A minibinder against a Roseovarius response regulator

The binder covered a mostly helical surface of its target, a response regulator from Roseovarius, where exposed valine, leucine and alanine side chains lay among acidic residues. The binder itself was a helical protein of 79 residues. All structures and outcomes described here were computed, and none was checked by experiment.

Target sequence: MNHMPVLIVEDDAVVALDLELAVIDYGLQDVRTCKSVKDADREITLRAPKVAIIDVTMDCGTQSAEVAGRLIQLDCHVILLSNFKEDIRKLPPSLGCCDVIEKPFRDADLRAKLERVSDLGLARATSLDVAPNIEIGTG

Starting binder sequence: SEREAAEAALRRAQNALPDGIAKEEADGPGAPEEQQRQDEQSVRILIGAIELFQRLIREGVLVAEARRRTRAYMREMAQ

Co-folded model of the target and the binder:
Amino acid sequence: MNHMPVLIVEDDAVVALDLELAVIDYGLQDVRTCKSVKDADREITLRAPKVAIIDVTMDCGTQSAEVAGRLIQLDCHVILLSNFKEDIRKLPPSLGCCDVIEKPFRDADLRAKLERVSDLGLARATSLDVAPNIEIGTG
Amino acid sequence: SEREAAEAALRRAQNALPDGIAKEEADGPGAPEEQQRQDEQSVRILIGAIELFQRLIREGVLVAEARRRTRAYMREMAQ
Repeated sequence: MNHMPVLIVEDDAVVALDLELAVIDYGLQDVRTCKSVKDADREITLRAPKVAIIDVTMDCGTQSAEVAGRLIQLDCHVILLSNFKEDIRKLPPSLGCCDVIEKPFRDADLRAKLERVSDLGLARATSLDVAPNIEIGTG
Repeated sequence: SEREAAEAALRRAQNALPDGIAKEEADGPGAPEEQQRQDEQSVRILIGAIELFQRLIREGVLVAEARRRTRAYMREMAQ
């Protein structure tokens, strides 16, 4: 079982389900969806995801960009959904490290972004288990 | 399993909708008419998608194919 919690932030229920089914098709089954930034903030506090897919068109990129920034600080891999790449230009430069997918998303594009995360997540899990340079907080 | 995950995703999507299926935004705090119309369309599309997926599974369609057809349905109806 792939152990990579996914958070989807999308206020369009149809797009949210489409995203969730695409993520499941990739092989990730721990998926939570939120239709508002407020719900997303609550879910992040309860259990930080390792991957997030955030639709920045839902609020013209204002509060959703803040959620993305928070997730970056928590070492979450963030994938932004946008109608046009121009919407991304209006976002803070700190989000420049995020992957971006244009809506309507193509499965090949989403799969490619998820493959990058799986490689990083597997490498991180292995590093934490072996942790050559990383001190565990209880140590 | 993939089947259980897909079925759970559909149930979560149905449960995450406001109860707009049974009422047309009566619980909304005065939502604009445009937003109400969009919500009703999304609800109808999701109901259709859930029914399609469940039917395909009952007919013995492989889960991955049922997912693909359900997603294609949703994308087509959302145009």

In the starting model, the binder's first helix laid L10 and A13 against target L17 and paired R12 with target E20. Its second helix brought I45 and L46 onto target V14. On its third, M74 rested against target V14, L17 and D18, while R67, R71 and R75 formed salt bridges to the target's aspartates. This design was the first baseline, the best design so far, on which each mutant was built and against which it was judged.

M to N at position 74 and R to H at position 75 in the binder were together predicted to weaken binding greatly. No reliable pose emerged. The pair put a short polar group at a largely hydrophobic site and removed the arginine that had held target D18 and the backbone of F105. Either change could have been responsible.

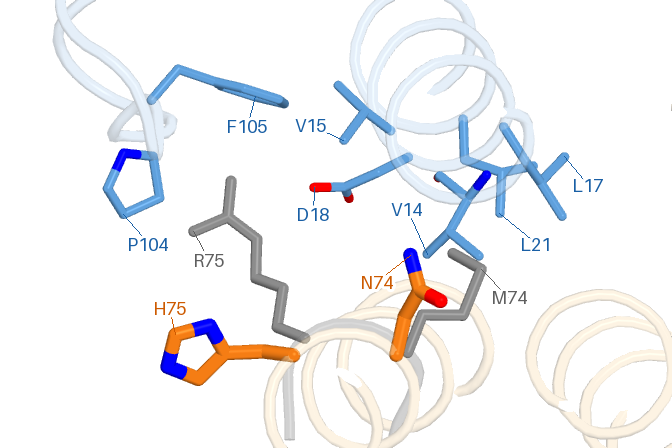
M to N at position 74 and R to H at position 75, laid onto the earlier pose, with old side chains gray, new ones orange and target residues, including V14, D18 and F105, blue. In every panel, a dashed line is a polar contact in that particular model; the text counts only contacts that most of the models share.

Carrying A to Q at position 5 and M to K at position 74, the binder was severely impaired in predicted binding and could not be placed with confidence. Binder A5 had touched target I24 and Q29. A lysine charge beside target V14 and L17 was plausibly costly, although that mutation was not tested alone.

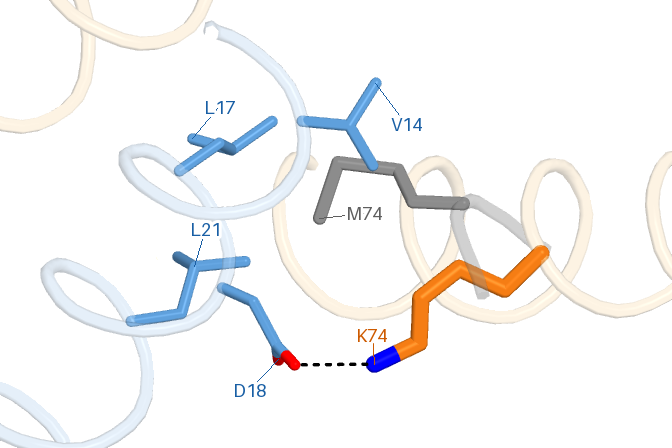
M to K at position 74, with target V14, L17, D18 and L21.

The mutant with R to H at position 12 and R to Y at position 71 was expected to bind far worse. Binder R12 had paired with target E20, and R71 with target D18 and D107. Neither ring offered arginine's flexible reach or full charge, but without a dependable pose the cause stayed uncertain.

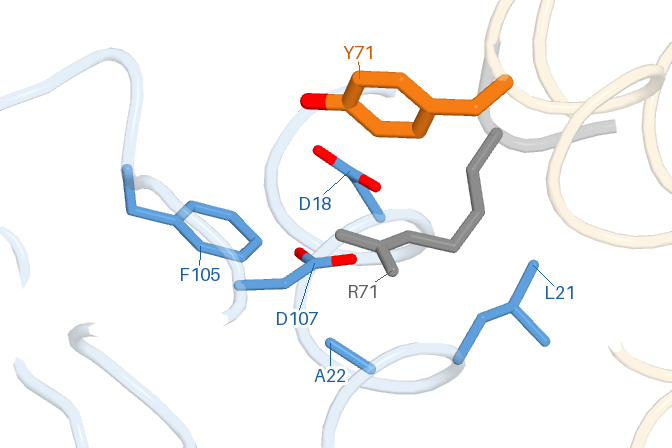
R to Y at position 71, laid onto the earlier pose, with target D18, L21 and D107.

With G to A at position 20, the modelled complex was much tighter, and this mutant became the baseline. Neither residue made steady contact with the target. Alanine favors a helix far more than glycine does, so it may have steadied the first helix. Along that helix, binder S1 gained a backbone hydrogen bond to target Q29, L10 reached target L21, and R12 no longer sat near the like charge of target R32, although some packing on the other helices was lost.

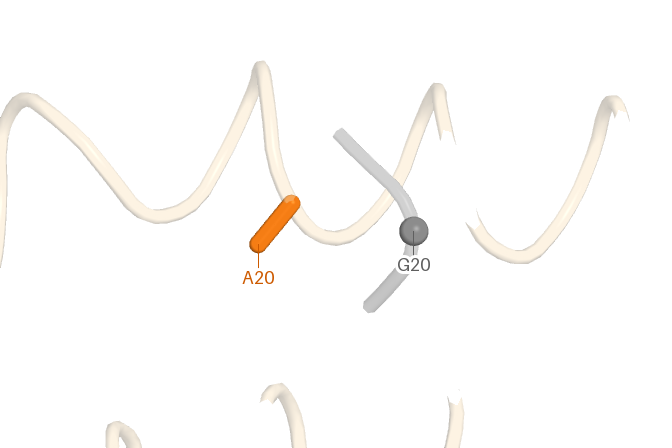
G to A at position 20, with the old binder laid onto the new pose.

G to S at position 30 left predicted binding about as it was, and the mutation was not kept. This binder loop position had no lasting contact with the target in either form.

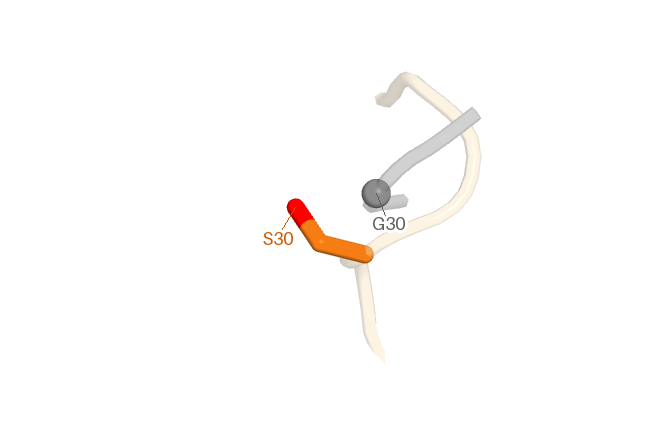
G to S at position 30 of the binder.

With R to V at position 71, the binder was impaired in computed binding relative to the baseline. The arginine had bridged target D18 and D107, hydrogen-bonded to the D18 backbone and lain across L21 and A22. Valine kept only the L21 contact, and binder R75 lost its hydrogen bond to target F105. Which loss mattered was unclear.

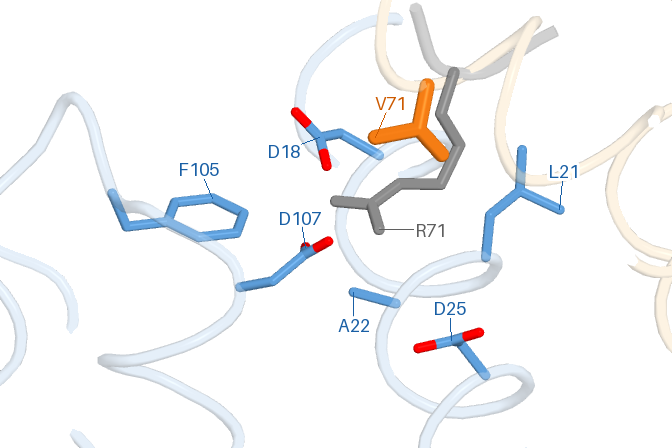
R to V at position 71, with target D18, L21, A22 and D107.

The mutant combining M to L at position 74 with R to K at position 75 was predicted to bind worse. The local contacts did little to explain this: leucine still met target L17 and D18, and lysine preserved the bonds to target D18, D107 and F105. Farther away, binder R12 lost a hydrogen bond to the backbone of target V31.

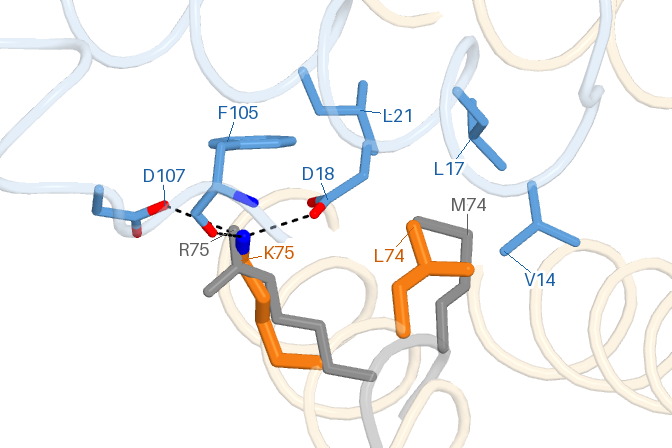
M to L at position 74 and R to K at position 75, with target L17, D18 and F105.

The complex with P to R at position 29 was computed to be about as tight as the baseline, which stayed in place. Neither side chain in this binder loop engaged the target steadily, though binder R71 lost its hydrogen bond to the backbone of target D18.

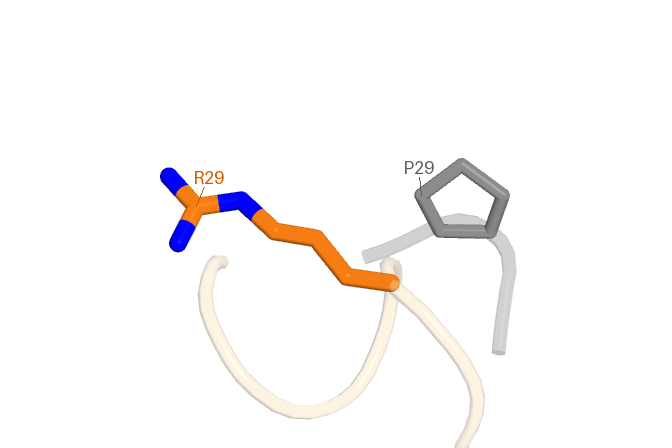
P to R at position 29 of the binder.

A to V at position 6 and R to G at position 71 together made little difference to predicted binding and were not retained. Binder position 6 lost its faint contact with target L21 and I24, and G71 only grazed target D18. The pose shifted, however, bringing binder R12, A16 and D19 against target I24, L17 and K35, respectively. These contacts may have offset the missing arginine.

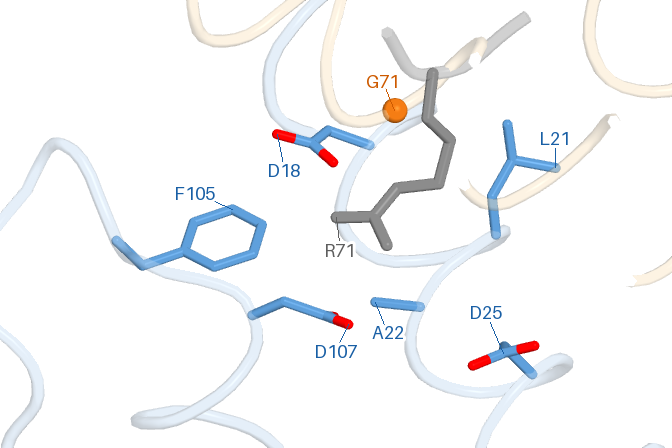
R to G at position 71, with target D18, L21 and D107.

Carrying P to A at position 18 and E to R at position 24, the binder was improved in predicted binding, and both mutations joined the baseline. Neither position held the target directly. Binder S1 and A5 let go, while R12, A16 and M74 gained packing against target I24, L17 and V14, respectively. Proline interrupts helical hydrogen bonding, so its removal may have let the first helix settle differently, but the charge reversal could also have contributed.

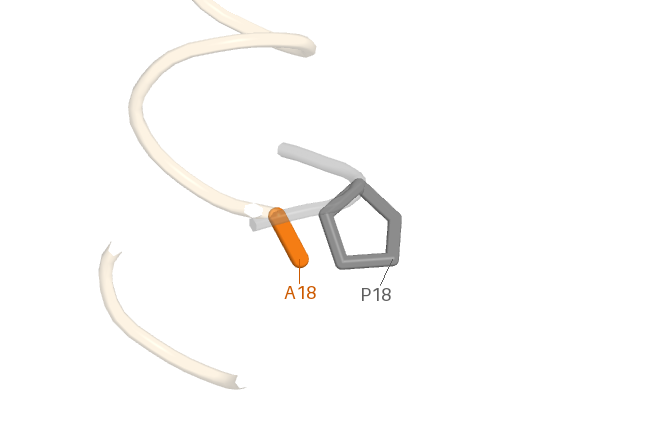
P to A at position 18, with the old binder laid onto the new pose.

The mutant with R to W at position 67 and R to N at position 75 was expected to bind worse. Tryptophan traded a salt bridge with target D25 for packing against L21. Asparagine scarcely reached target D18 and lost the contacts with F105. The added hydrophobic contact apparently did not repay the combined losses.

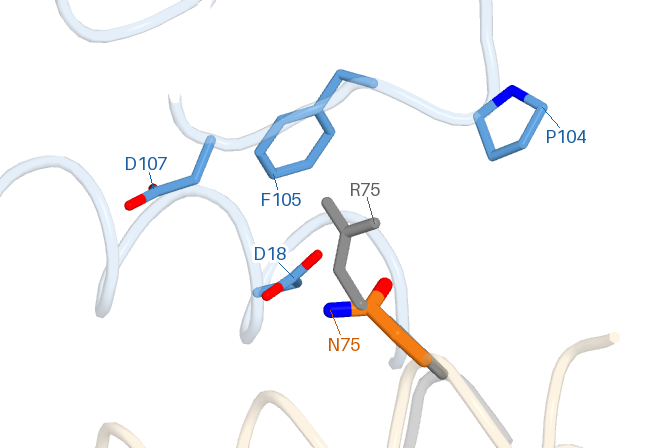
R to N at position 75, with target D18, F105 and D107.

With R to M at position 71, the modelled complex was about as tight as the baseline and did not replace it. Methionine gave up the salt bridges to target D18 and D107 but still covered L21 and A22, and binder A13 and R68 gained packing. Set beside the valine result, this suggested that a long, flexible side chain could serve here without a charge.

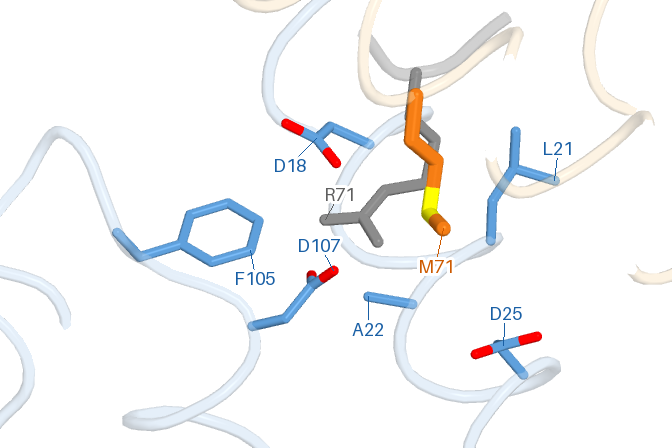
R to M at position 71, with target D18, L21, A22 and D107.

A to V at position 20 and S to W at position 42 were predicted to weaken binding sharply. Valine, like alanine, only brushed target A13. Tryptophan hydrogen-bonded to target D12 and covered D12, A13 and V14, far more than serine had touched, yet binder R12 and A16 lost their packing on target I24 and L17. The bulky ring or valine's poorer fit to a helix may have unseated the first helix.

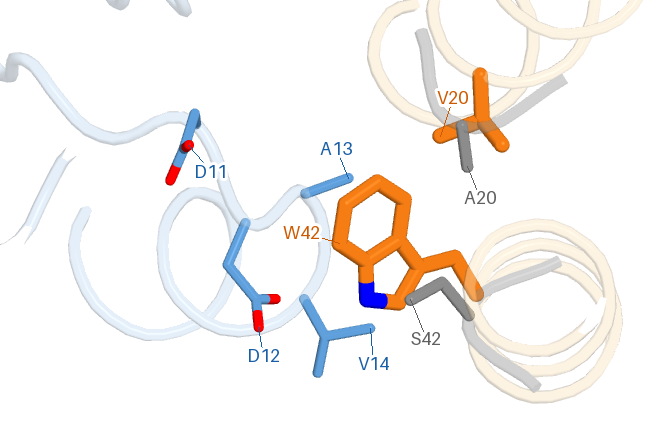
S to W at position 42 and A to V at position 20, with target D12, A13 and V14.

Bearing A to K at position 20, the binder fell below the baseline in computed binding. Lysine also made only glancing contact with target A13. Binder S1 and A5 regained their earlier contacts, while R12 and A16 lost packing and R68 lost a salt bridge to target D25. The larger side chain seemed to act indirectly, through the seating of the helix.

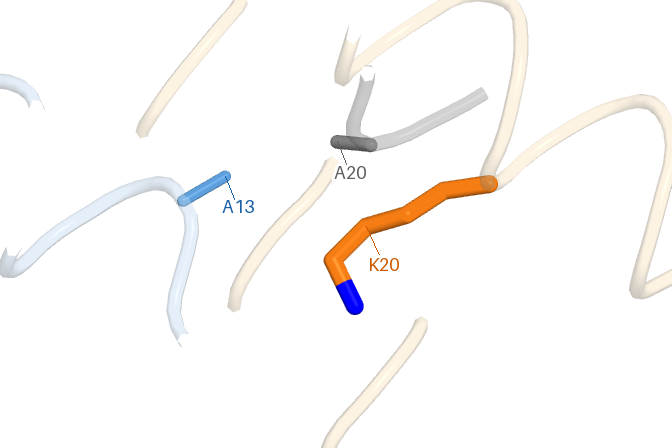
A to K at position 20, with target A13.

The mutant with R to Q at position 75 was predicted to bind about equally well and was not carried forward. Glutamine lost the contacts with target F105 but still lay against D18, with a hydrogen bond in place of the salt bridge. A neutral donor that reached this aspartate appeared sufficient.

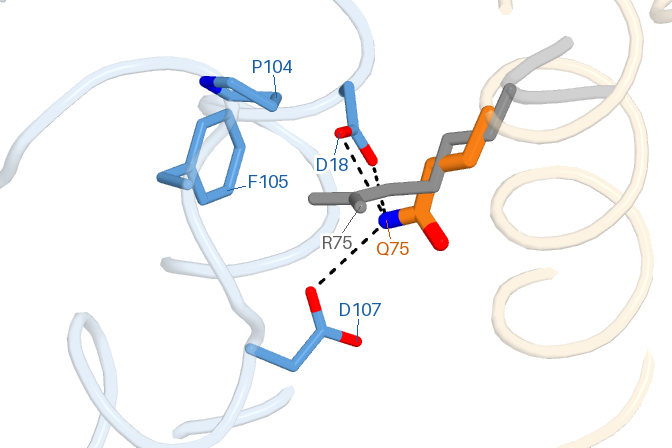
R to Q at position 75, with target D18, F105 and D107.

The complex with S to Y at position 42 and M to W at position 74 was computed to be far less tight than the baseline. Tyrosine met target D12 and bonded to the A13 backbone, but tryptophan kept only target V14 from methionine's partners. The pose moved, binder I45 left target V14, and binder E2 approached the like charge of target D25. One or both rings were probably too large for the earlier fit.

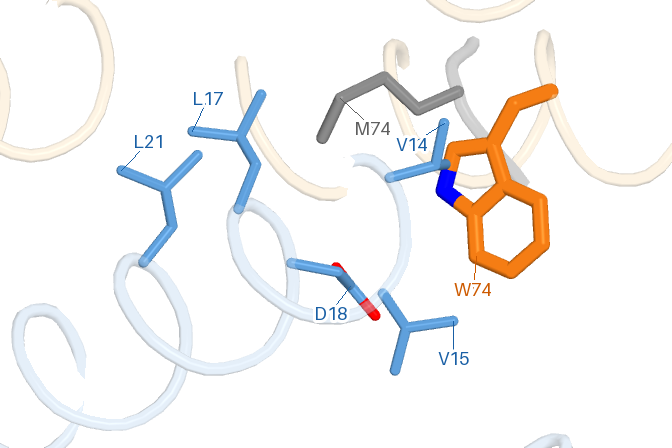
M to W at position 74, with target V14, L17 and D18.

R to P at position 12 and R to L at position 71 weakened predicted binding. Proline touched target E20 but lost the salt bridge to it and the contacts with I24 and V31. Leucine still covered target L21 and A22, without arginine's polar bonds, and binder R67 lost its salt bridge to target D25. Because methionine had been tolerated at position 71, the proline within a helix was the likelier cause, though it was not isolated.

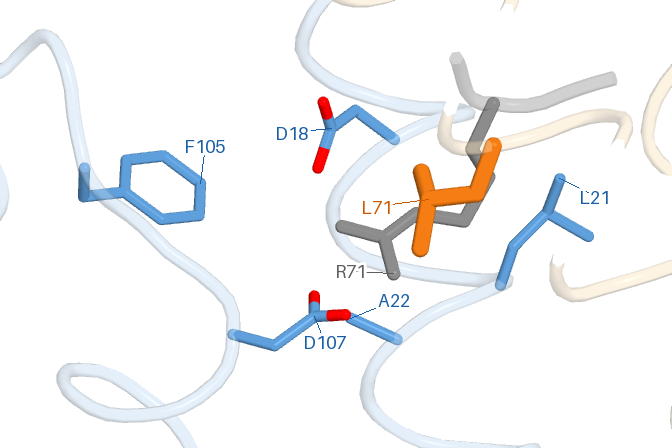
R to L at position 71, with target D18, L21 and A22.

Carrying D to E at position 19, the binder was essentially unchanged in predicted binding, and the baseline stood. The longer acid lost its packing against target K35 but kept the salt bridge, suggesting that this pairing tolerated either length.

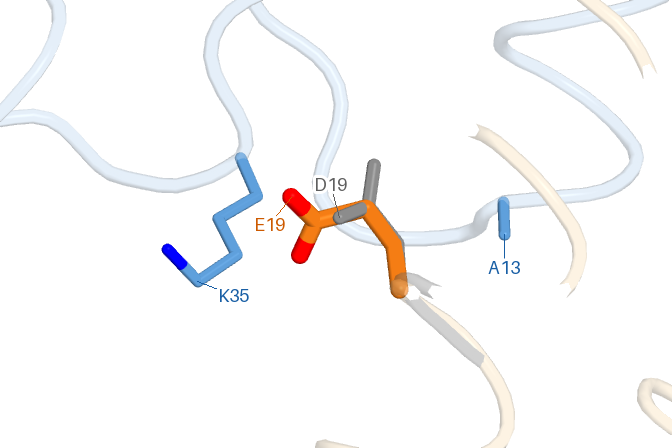
D to E at position 19, with target A13 and K35.

The mutant with A to H at position 64 was expected to bind about as well as the baseline and was not adopted. Histidine hydrogen-bonded to target D25, which alanine had hardly reached, but binder R68 lost its salt bridge to the same residue. One partner seemed simply to have replaced another.

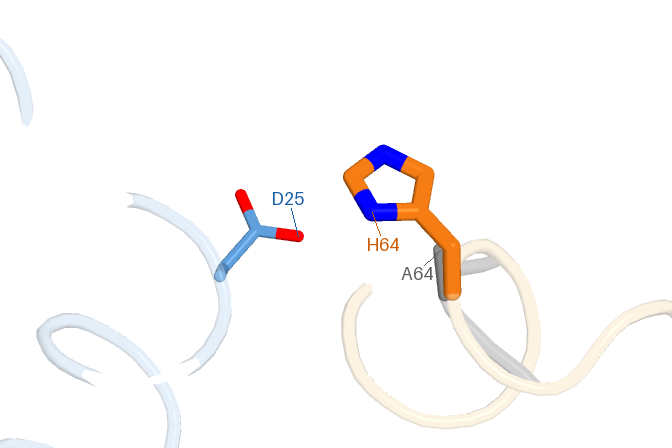
A to H at position 64, with target D25.

The best design overall carried P to A at position 18, G to A at position 20 and E to R at position 24. Its interface was modelled with confidence, and it was predicted to bind far better than the starting design.

Final binder sequence: SEREAAEAALRRAQNALADAIAKREADGPGAPEEQQRQDEQSVRILIGAIELFQRLIREGVLVAEARRRTRAYMREMAQ

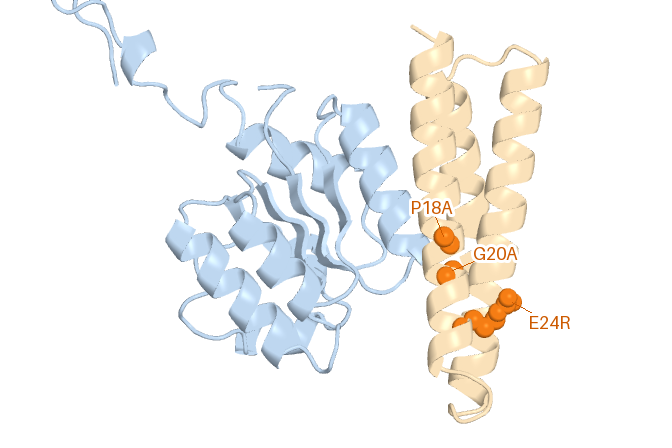
The final complex, with the target pale blue, the binder pale orange and the side chains that differ from the start as orange spheres.

The predictions favored a binder that covered the target's hydrophobic patch with aliphatic side chains and methionine, and met the surrounding charges with complementary groups. Binder A16, I45, L46 and M74 together covered target A13, V14 and L17. Around them, binder R12 paired with target E20, D19 with target K35, R67 and R68 with target D25, and R71 and R75 with target D18. Some of these positions had latitude, since methionine served at 71, glutamine at 75 and glutamate at 19. Every mutant that replaced binder R12 or M74 fared worse, although each carried a second mutation.

The predicted gains came from first-helix positions with little or no direct contact: alanine at 20, and alanine at 18 together with arginine at 24. The models disfavored glycine or lysine at binder position 20 and valine at 71, as well as the double mutants that placed large aromatic rings at 42, 67, 71 or 74. On this surface, a well-seated helix appeared to be worth more than added bulk.